# Side chains at the interface of a nanobody and a methyltransferase

The target, a class I SAM-dependent methyltransferase from Bacillaceae: MNEFDALFSNAILHWVKEADEALHCIYRSLKQGGRFVAEFGGKGNVQLITSEIINQLKSLNANYKEENFPWYFPSICEYSSLMDKSRFRVTFAQHFDRPTALEGENGLRNWITMFAGNMFRNIDEDIQEAAIRNAENNLKEVLYSNGSWTADYKRIRVVGIKE

The starting binder, a 121-residue nanobody: QVQLVESGGGLVQAGGSLRLSCAASGYIDSIGIMGWFRQAPGKEREGVAAMNLFLGNTLYADSVKGRFTISRDKGKNTVYLQMDSLKPEDTATYYCAASDAGFLDLRWDQWGQGTQVTVSS

Here is the predicted structure of the unmutated complex.
């Protein structure tokens, strides 16, 4: 507790849904005047992909539970407010797009399999496969070009000072 | 920095089995996904299998599905590739690879030196 002059968090905080608890832990770990710096997924991150998965599961009458969404993707307003409530002075916030190619003809399917598995929790395998196939088909017009899929990444960067 | 060390390669007859191991060391908290690739002489490197170490999800190339199994030690930074029903076309140098996967990006940033697997008829 109170051991660090600075804490850097890269690509982790979107996995932590209890963001206020995470910020309280970060606050306690910093010395007075310490700096918290983070970059992670922000509002809209992979939203074309995740919204299409959800739409397909609903149209197939699958029992999709919103708590099975694996990530926390806040806006600048949302996260800055939470930082302020957690006694940080916000000195910097940025939100930006980072569209990125996914390798191969199966790039989108591989992405869904590797990262979005929790969204399919307690859903029959045949329904999962149908949802993925339908999502690929529907997203092809938007995310597939010249033999390559693109993920619609968006990021947030923040800096806060413990006062 | 992460280091990956493969072991378990060798010579085996068609129909046989081998088990490859990949141990990760160094800055291992940065690893989100581990996987296996292979490259035969004169061919492009291809993905064989991968595992999300956080979620447990796995991915296999069609050519090995049902014959190869990726697994890991509980709480460890070691992954295995169990290779059963081996065929001469499985002959290749097998590489372990790792991705931090932090931004949900499957980019293979760390590679092992490779281990040779030779399947004789």
């Amino acid at each position: 507790m109170n051991e660090f002059d600075a804490l850097f968090s890269n690509a982790i905080l979107h996995w932590v849904k209890e963001a206020d608890e995470a910020l309280h832990c970060i606050y306690r770990s910093l010395k007075q005047g310490g700096r918290f710096v983070a970059e992670f997924g922000g509002k809209g991150n992979v939203q074309l992909i995740t919204s299409e998965i959800i739409n397909q599961l609903k149209s197939l009458n699958a029992n999709y539970k919103e708590e099975n969404f694996p990530w926390y993707f806040p806006s600048i307003c949302e996260y800055s407010s939470l930082m302020d409530k957690s006694r940080f002075r916000v000195t910097f916030a940025q939100h930006f797009d980072r569209p990125t190619a996914l390798e191969g003809e199966n790039g989108l399917r591989n992405w869904i399999t590797m990262f979005a598995g929790n969204m399919f929790r307690n859903i029959d395998e045949d329904i999962q496969e149908a949802a993925i196939r339908n999502a690929e088909n529907n997203l092809k017009e938007v995310l597939y070009s010249n033999g390559s899929w693109t993920a619609d990444y968006k990021r947030i960067r923040v800096v806060g000072i413990k006062e | 920095q992460v280091q990956l060390v493969e072991s378990g390669g060798g010579l085996v007859q068609a129909g046989g089995s081998l088990r490859l191991s990949c141990a990760a060391s160094g800055y291992i908290d940065s690893i989100g996904i581990m996987g296996w690739f292979r490259q035969a002489p004169g061919k492009e490197r291809e993905g064989v299998a991968a595992m999300n170490l956080f979620l447990g999800n796995t991915l296999y190339a069609d050519s090995v599905k049902g014959r190869f199994t990726i697994s890991r030690d509980k709480g460890k930074n070691t992954v295995y590739l169990q290779m059963d029903s081996l065929k001469p076309e499985d002959t290749a140098t097998y590489y372990c690879a790792a991705s931090d996967a932090g931004f949900l990006d499957l980019r293979w940033d760390q590679w092992g030196q490779g281990t040779q697997v030779t399947v004789s008829s």

The site includes helical target residues such as W15, W111, M114 and F115, strand residues such as E39, F40 and R155, and loop residues such as A11 and Y153. The nanobody meets it mainly through CDR2 and CDR3. Numbering runs sequentially along each chain rather than following an antibody scheme.

All structures and binding effects here are computed, and none has been tested experimentally. Each variant carries three binder substitutions and is compared with the parent sequence, the best design so far.

## CDR3 and the aromatic pocket

The first variant changes N to T at position 57, T to I at 58 and L to F at 104. N57 hydrogen-bonds to the backbone of target T113, and T58 grazes target T113 and M114. L104 sits among target W15, W71, W111 and F115, its backbone hydrogen-bonded to W111 and Y153. Predicted affinity is far lower, and no reliable binding mode emerges. A rigid ring may fit this pocket poorly, though the CDR2 substitutions could also be responsible.

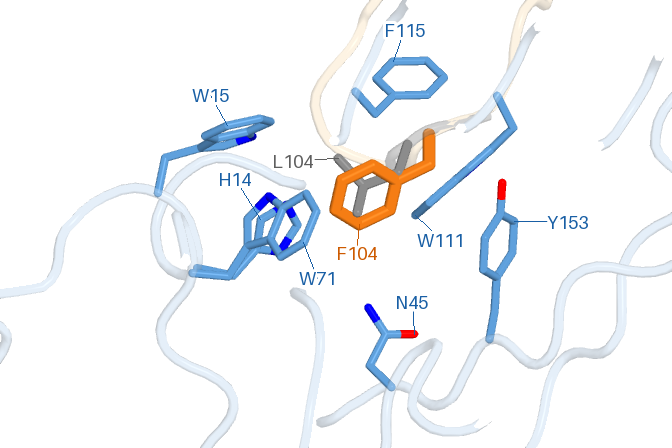
L to F at 104 near target W15, W71 and W111, with the old side chain gray, the new one orange and target residues blue. In every panel, a dashed line is a polar contact in that particular model; the text goes by what most predictions agree on, which may be fewer bonds.

Next come F to L at position 103, L to G at 104 and D to S at 105. F103 lies against target N10, A11, E39, F40 and R155, while D105 only skims target T100, F115 and Y153. This variant underperforms badly in silico, with no dependable placement. Shrinking both F103 and L104 probably removes much buried surface.

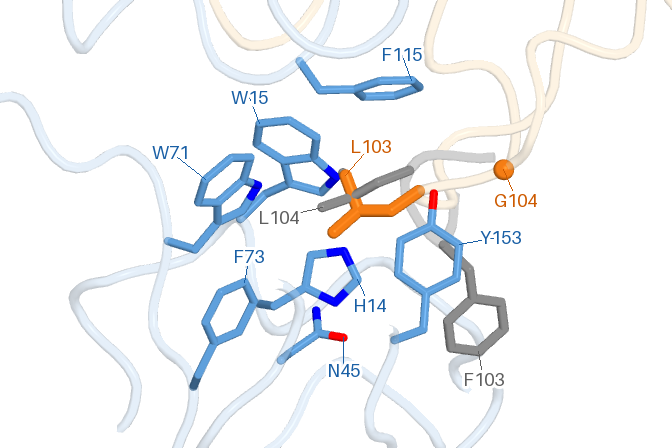
F to L at 103 and L to G at 104, with target H14, W15 and W71.

Another variant combines G to W at position 102, L to K at 104 and L to V at 106. The G102 backbone hydrogen-bonds to target H14, L104 fills its pocket, and L106 brushes target M114 and F115. The predicted effect is strongly negative, and the complex is uncertain. Burying lysine's charge is a plausible cost.

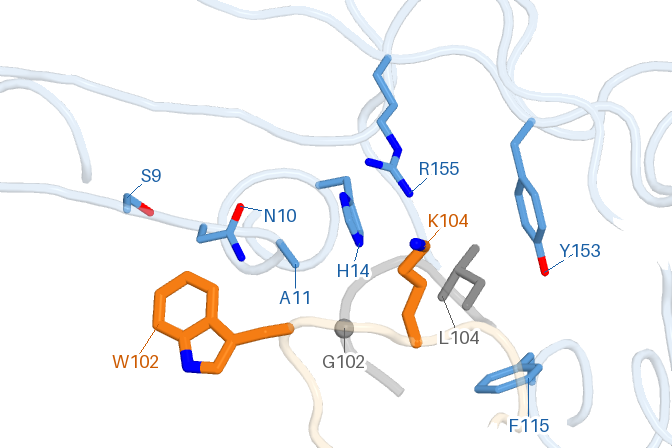
L to K at 104 and G to W at 102, overlaid on the parent's pose near target A11, H14 and Y153.

## Around target M114 and A11

I to Y at position 33 comes with N to G at 52 and D to N at 105. I33, in CDR1, rests on target M114 and F115, N52 hydrogen-bonds to the M114 backbone, and D105 is peripheral. The set is predicted to impair binding severely and yields no trustworthy structure. Glycine cannot make a side-chain hydrogen bond, and tyrosine may crowd the helix.

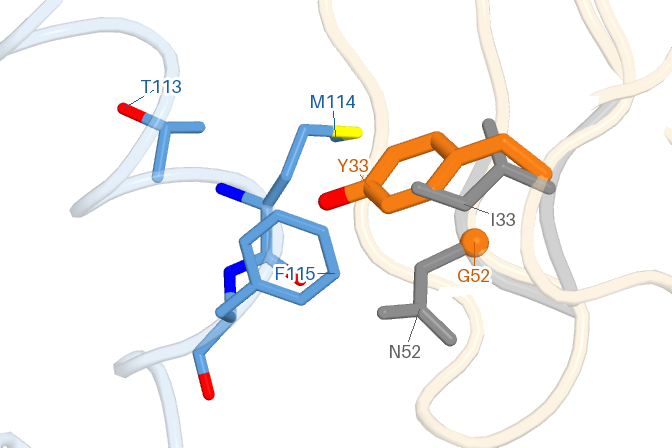
I to Y at 33 and N to G at 52, overlaid on the parent's pose beside target T113, M114 and F115.

Now consider G to L at position 102, F to W at 103 and D to Y at 105. G102 offers only its backbone to target H14, F103 covers the patch around target F40, and D105 hardly reaches the target. The modelled interaction gets stronger, and this variant becomes the parent sequence. Binder L102 contacts target A11 and I12, with backbone hydrogen bonds to H14 and W15. W103 keeps phenylalanine's partners and adds target H14, while Y105 settles against target T100 and Y153. Added buried surface probably helps, though no one substitution can be credited.

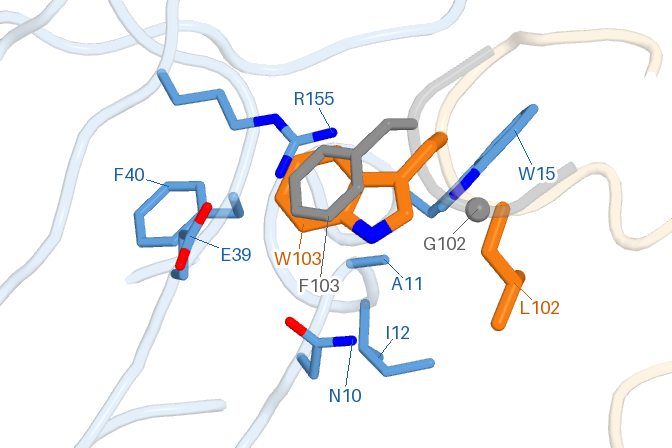
F to W at 103 and G to L at 102, with target A11, I12, F40 and R155.

## CDR2, CDR3 and the helical face

The following variant takes N to L at position 57, L to G at 59 and L to M at 104. N57 bonds to the target T113 backbone, L59 lies across target N110, T113 and M114, and L104 occupies the aromatic pocket. Predicted affinity drops sharply, leaving no credible binding mode. Methionine is a mild replacement, but CDR2 gives up both a hydrogen-bonding group and a nonpolar side chain, so the cause is ambiguous.

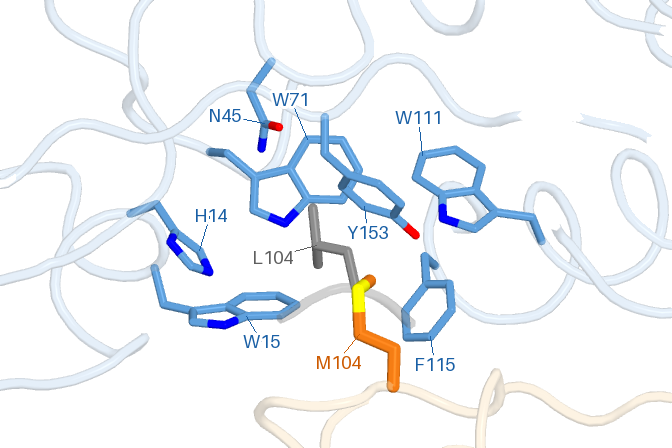
L to M at 104, overlaid on the parent's pose among target W15, W71, W111 and F115.

Then come L to T at position 55, T to E at 58 and A to M at 101. In the parent, L55 leans on target F115, T58 grazes target T113 and M114, and binder A101 just reaches target W15 and F115. The variant outperforms its parent in silico and replaces it. M101 now sits firmly against target W15 and F115, and the unchanged L106 gains a hold on target M114. T55 only brushes target N118, and E58 stays marginal. Methionine's long, flexible chain may fill space that alanine leaves beside the rings.

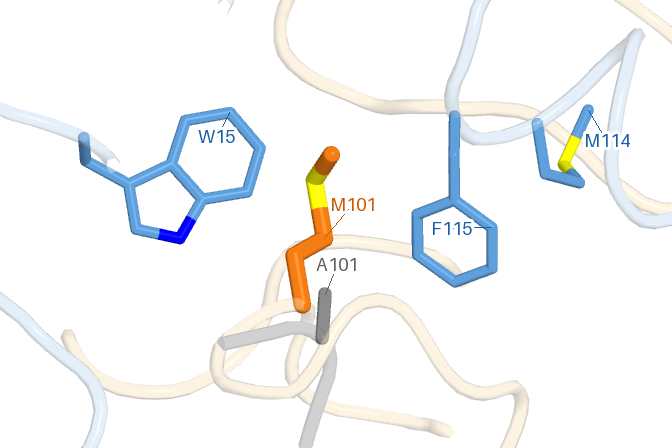
A to M at 101, with target W15, M114 and F115.

L to W at position 59, L to Y at 104 and L to P at 106 replace three leucines. L59 and L106 both contact target M114, and L104 now touches target H14 as well as its pocket. The predicted effect is heavily negative, and the binder's placement is unresolved. Larger rings may not fit, and proline may distort CDR3.

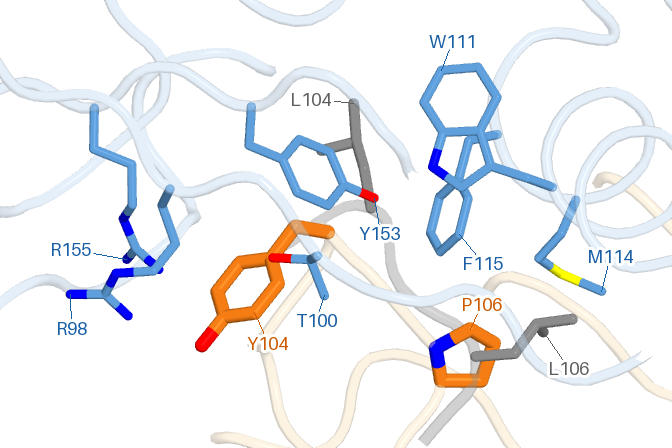
L to Y at 104 and L to P at 106, with target W111, M114, F115 and Y153.

A further variant joins A to V at position 50, N to F at 57 and L to I at 102. A50 skims target M114, and N57 bonds to the target T113 backbone. Binder L102 contacts target A11 and makes backbone bonds to H14 and W15. The modelled interaction is much weaker, with no reliable complex. Losing the N57 amide may matter, as may branching next to the backbone at 102.

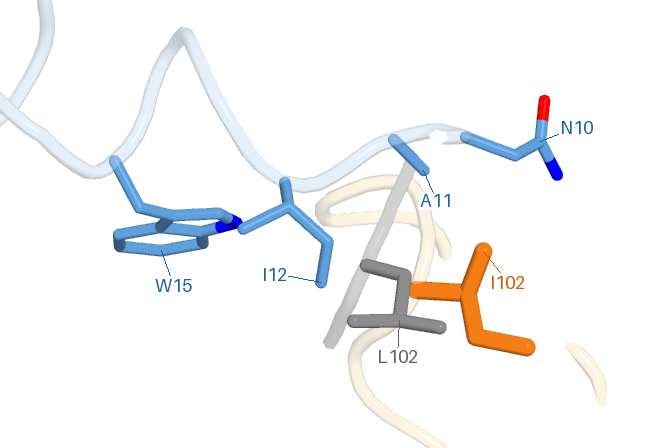
L to I at 102, overlaid on the parent's pose near target A11, I12 and W15.

Next are I to L at position 33, T to Y at 55 and L to E at 59. I33 and L59 both rest on target M114, while T55 lightly meets target N118. These substitutions are predicted to impair binding greatly, and the geometry is uncertain. Glutamate is probably a poor partner for the nonpolar methionine.

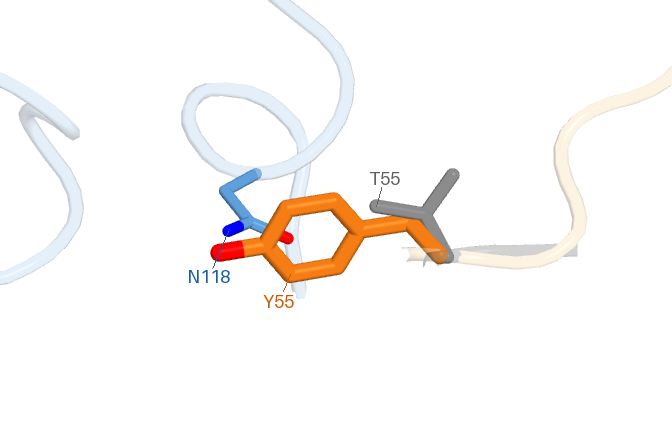
T to Y at 55, overlaid on the parent's pose beside target N118.

## The strand patch and neighboring loops

E to T at position 58, W to F at 103 and Y to D at 105 each restore a starting residue. E58 is marginal, and W103 covers target A11, H14, E39, F40 and R155. Y105 lies against target T100, L102 and Y153 and hydrogen-bonds to the backbone of target A101. Predicted affinity is much lower, without a dependable structure. The larger aromatics at 103 and 105 may be important to this version of CDR3.

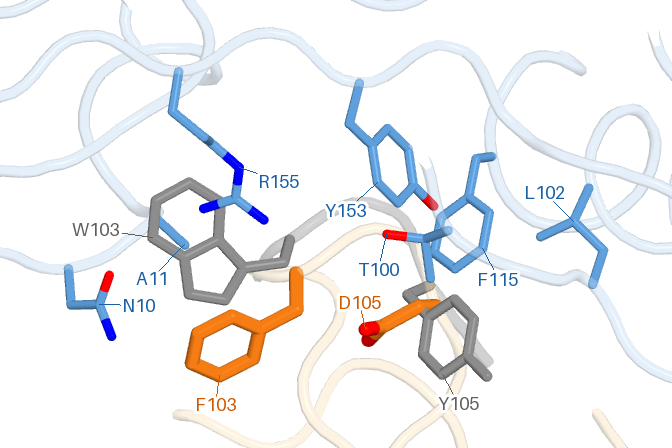
W to F at 103 and Y to D at 105, with target A11, T100, Y153 and R155.

Another set is N to Y at position 52, L to Y at 102 and L to I at 104. N52 touches target M114 and bonds to its backbone, binder L102 adjoins target A11, and L104 fills the pocket. The variant underperforms by a wide margin in silico and has no convincing placement. Isoleucine's branching may suit the pocket poorly, but either tyrosine could also cause crowding.

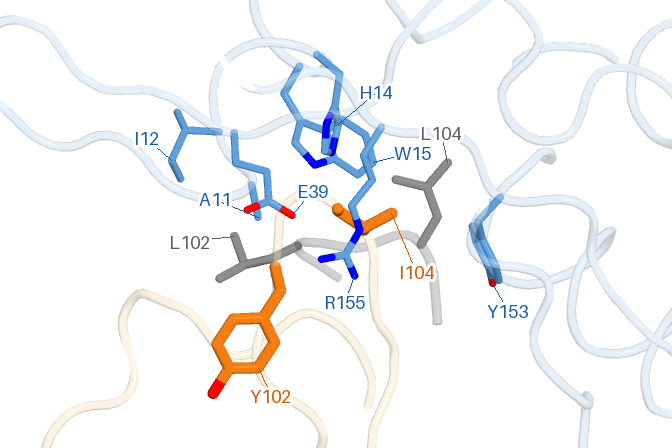
L to I at 104 and L to Y at 102, overlaid on the parent's pose near target A11, H14 and W15.

N to S at position 52 is tested with T to Q at 55 and L to I at 102. The old residues meet target M114, N118 and A11, respectively. The predicted effect is again strongly negative. S52 still touches target M114 but loses the hydrogen bond, Q55 lies against target N118, and I102 keeps leucine's contacts. Serine may be too short to reach the backbone, although that loss is not isolated.

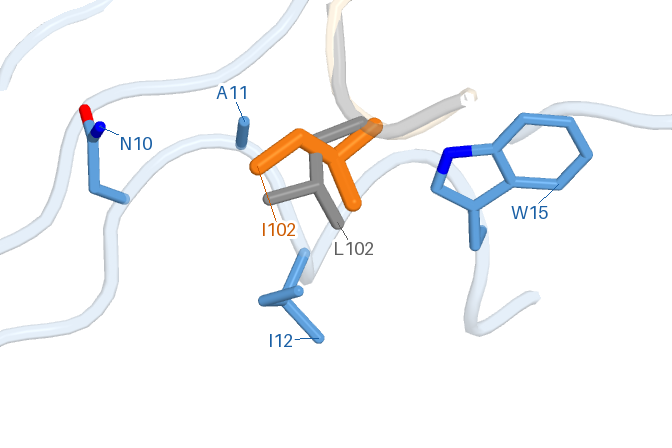
L to I at 102, with target N10, A11, I12 and W15.

M to F at position 51 accompanies W to F at 103 and L to I at 106. M51 grazes target M114, W103 covers the strand patch, and L106 rests on target M114 and F115. The modelled interaction gets far weaker. F51 makes no consistent contact, F103 keeps tryptophan's partners and adds target N10, and I106 keeps leucine's. The unchanged Y105 loses its bond to target A101. That may signal a shifted loop, but the contacts hardly explain so large a drop.

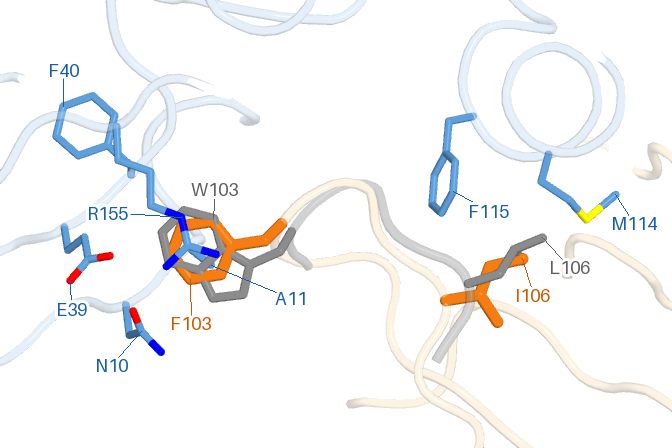
W to F at 103 and L to I at 106, with target F40, M114, F115 and R155.

The next variant has N to Q at position 57, W to E at 103 and L to W at 104. N57 bonds to the target T113 backbone, W103 spans the strand patch, and L104 sits in the pocket. Predicted affinity falls steeply, and no reliable complex forms. Glutamate could be repelled by target E39, and tryptophan may overfill the pocket.

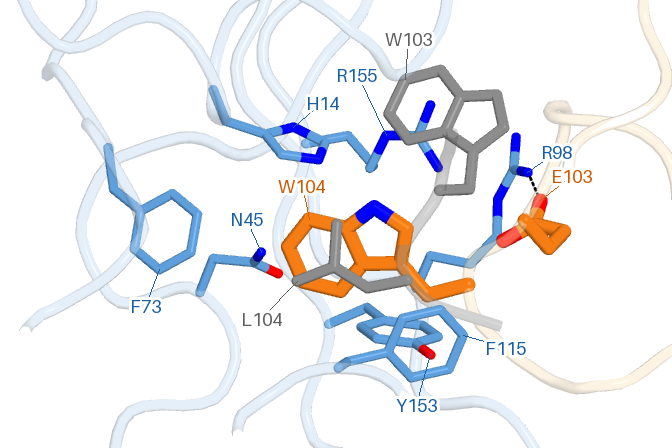
L to W at 104 and W to E at 103, with target H14, F115, Y153 and R155.

## What the target asks of a binder

The best design overall: QVQLVESGGGLVQAGGSLRLSCAASGYIDSIGIMGWFRQAPGKEREGVAAMNLFTGNELYADSVKGRFTISRDKGKNTVYLQMDSLKPEDTATYYCAASDMLWLYLRWDQWGQGTQVTVSS

It carries T55, E58, M101, L102, W103 and Y105. Its modelled interface is confident, and its predicted affinity is far higher than the starting design's.

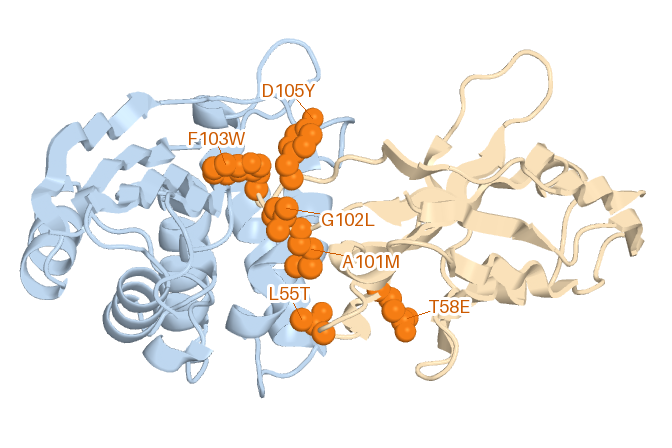
The final complex, with the target pale blue, the binder pale orange and side chains that differ from the start as orange spheres.

The predictions favor a hydrophobic CDR3 that also hydrogen-bonds through its backbone. They favor methionine at 101 against target W15 and F115, leucine at 102 beside target A11, tryptophan at 103 over the strands, and tyrosine at 105 near target T100 and Y153. At 104 they favor leucine: every variant replacing it fares far worse, though always alongside other substitutions.

Around target M114, the models favor nonpolar I33, L59 and L106, plus asparagines at 52 and 57 for bonding to the target backbone. Binder positions 55 and 58 make little contact in the best design. The predictions argue against losing those amides, placing charge on nonpolar surfaces, shrinking the ring at 103, or changing the size or shape of the side chain in the aromatic pocket.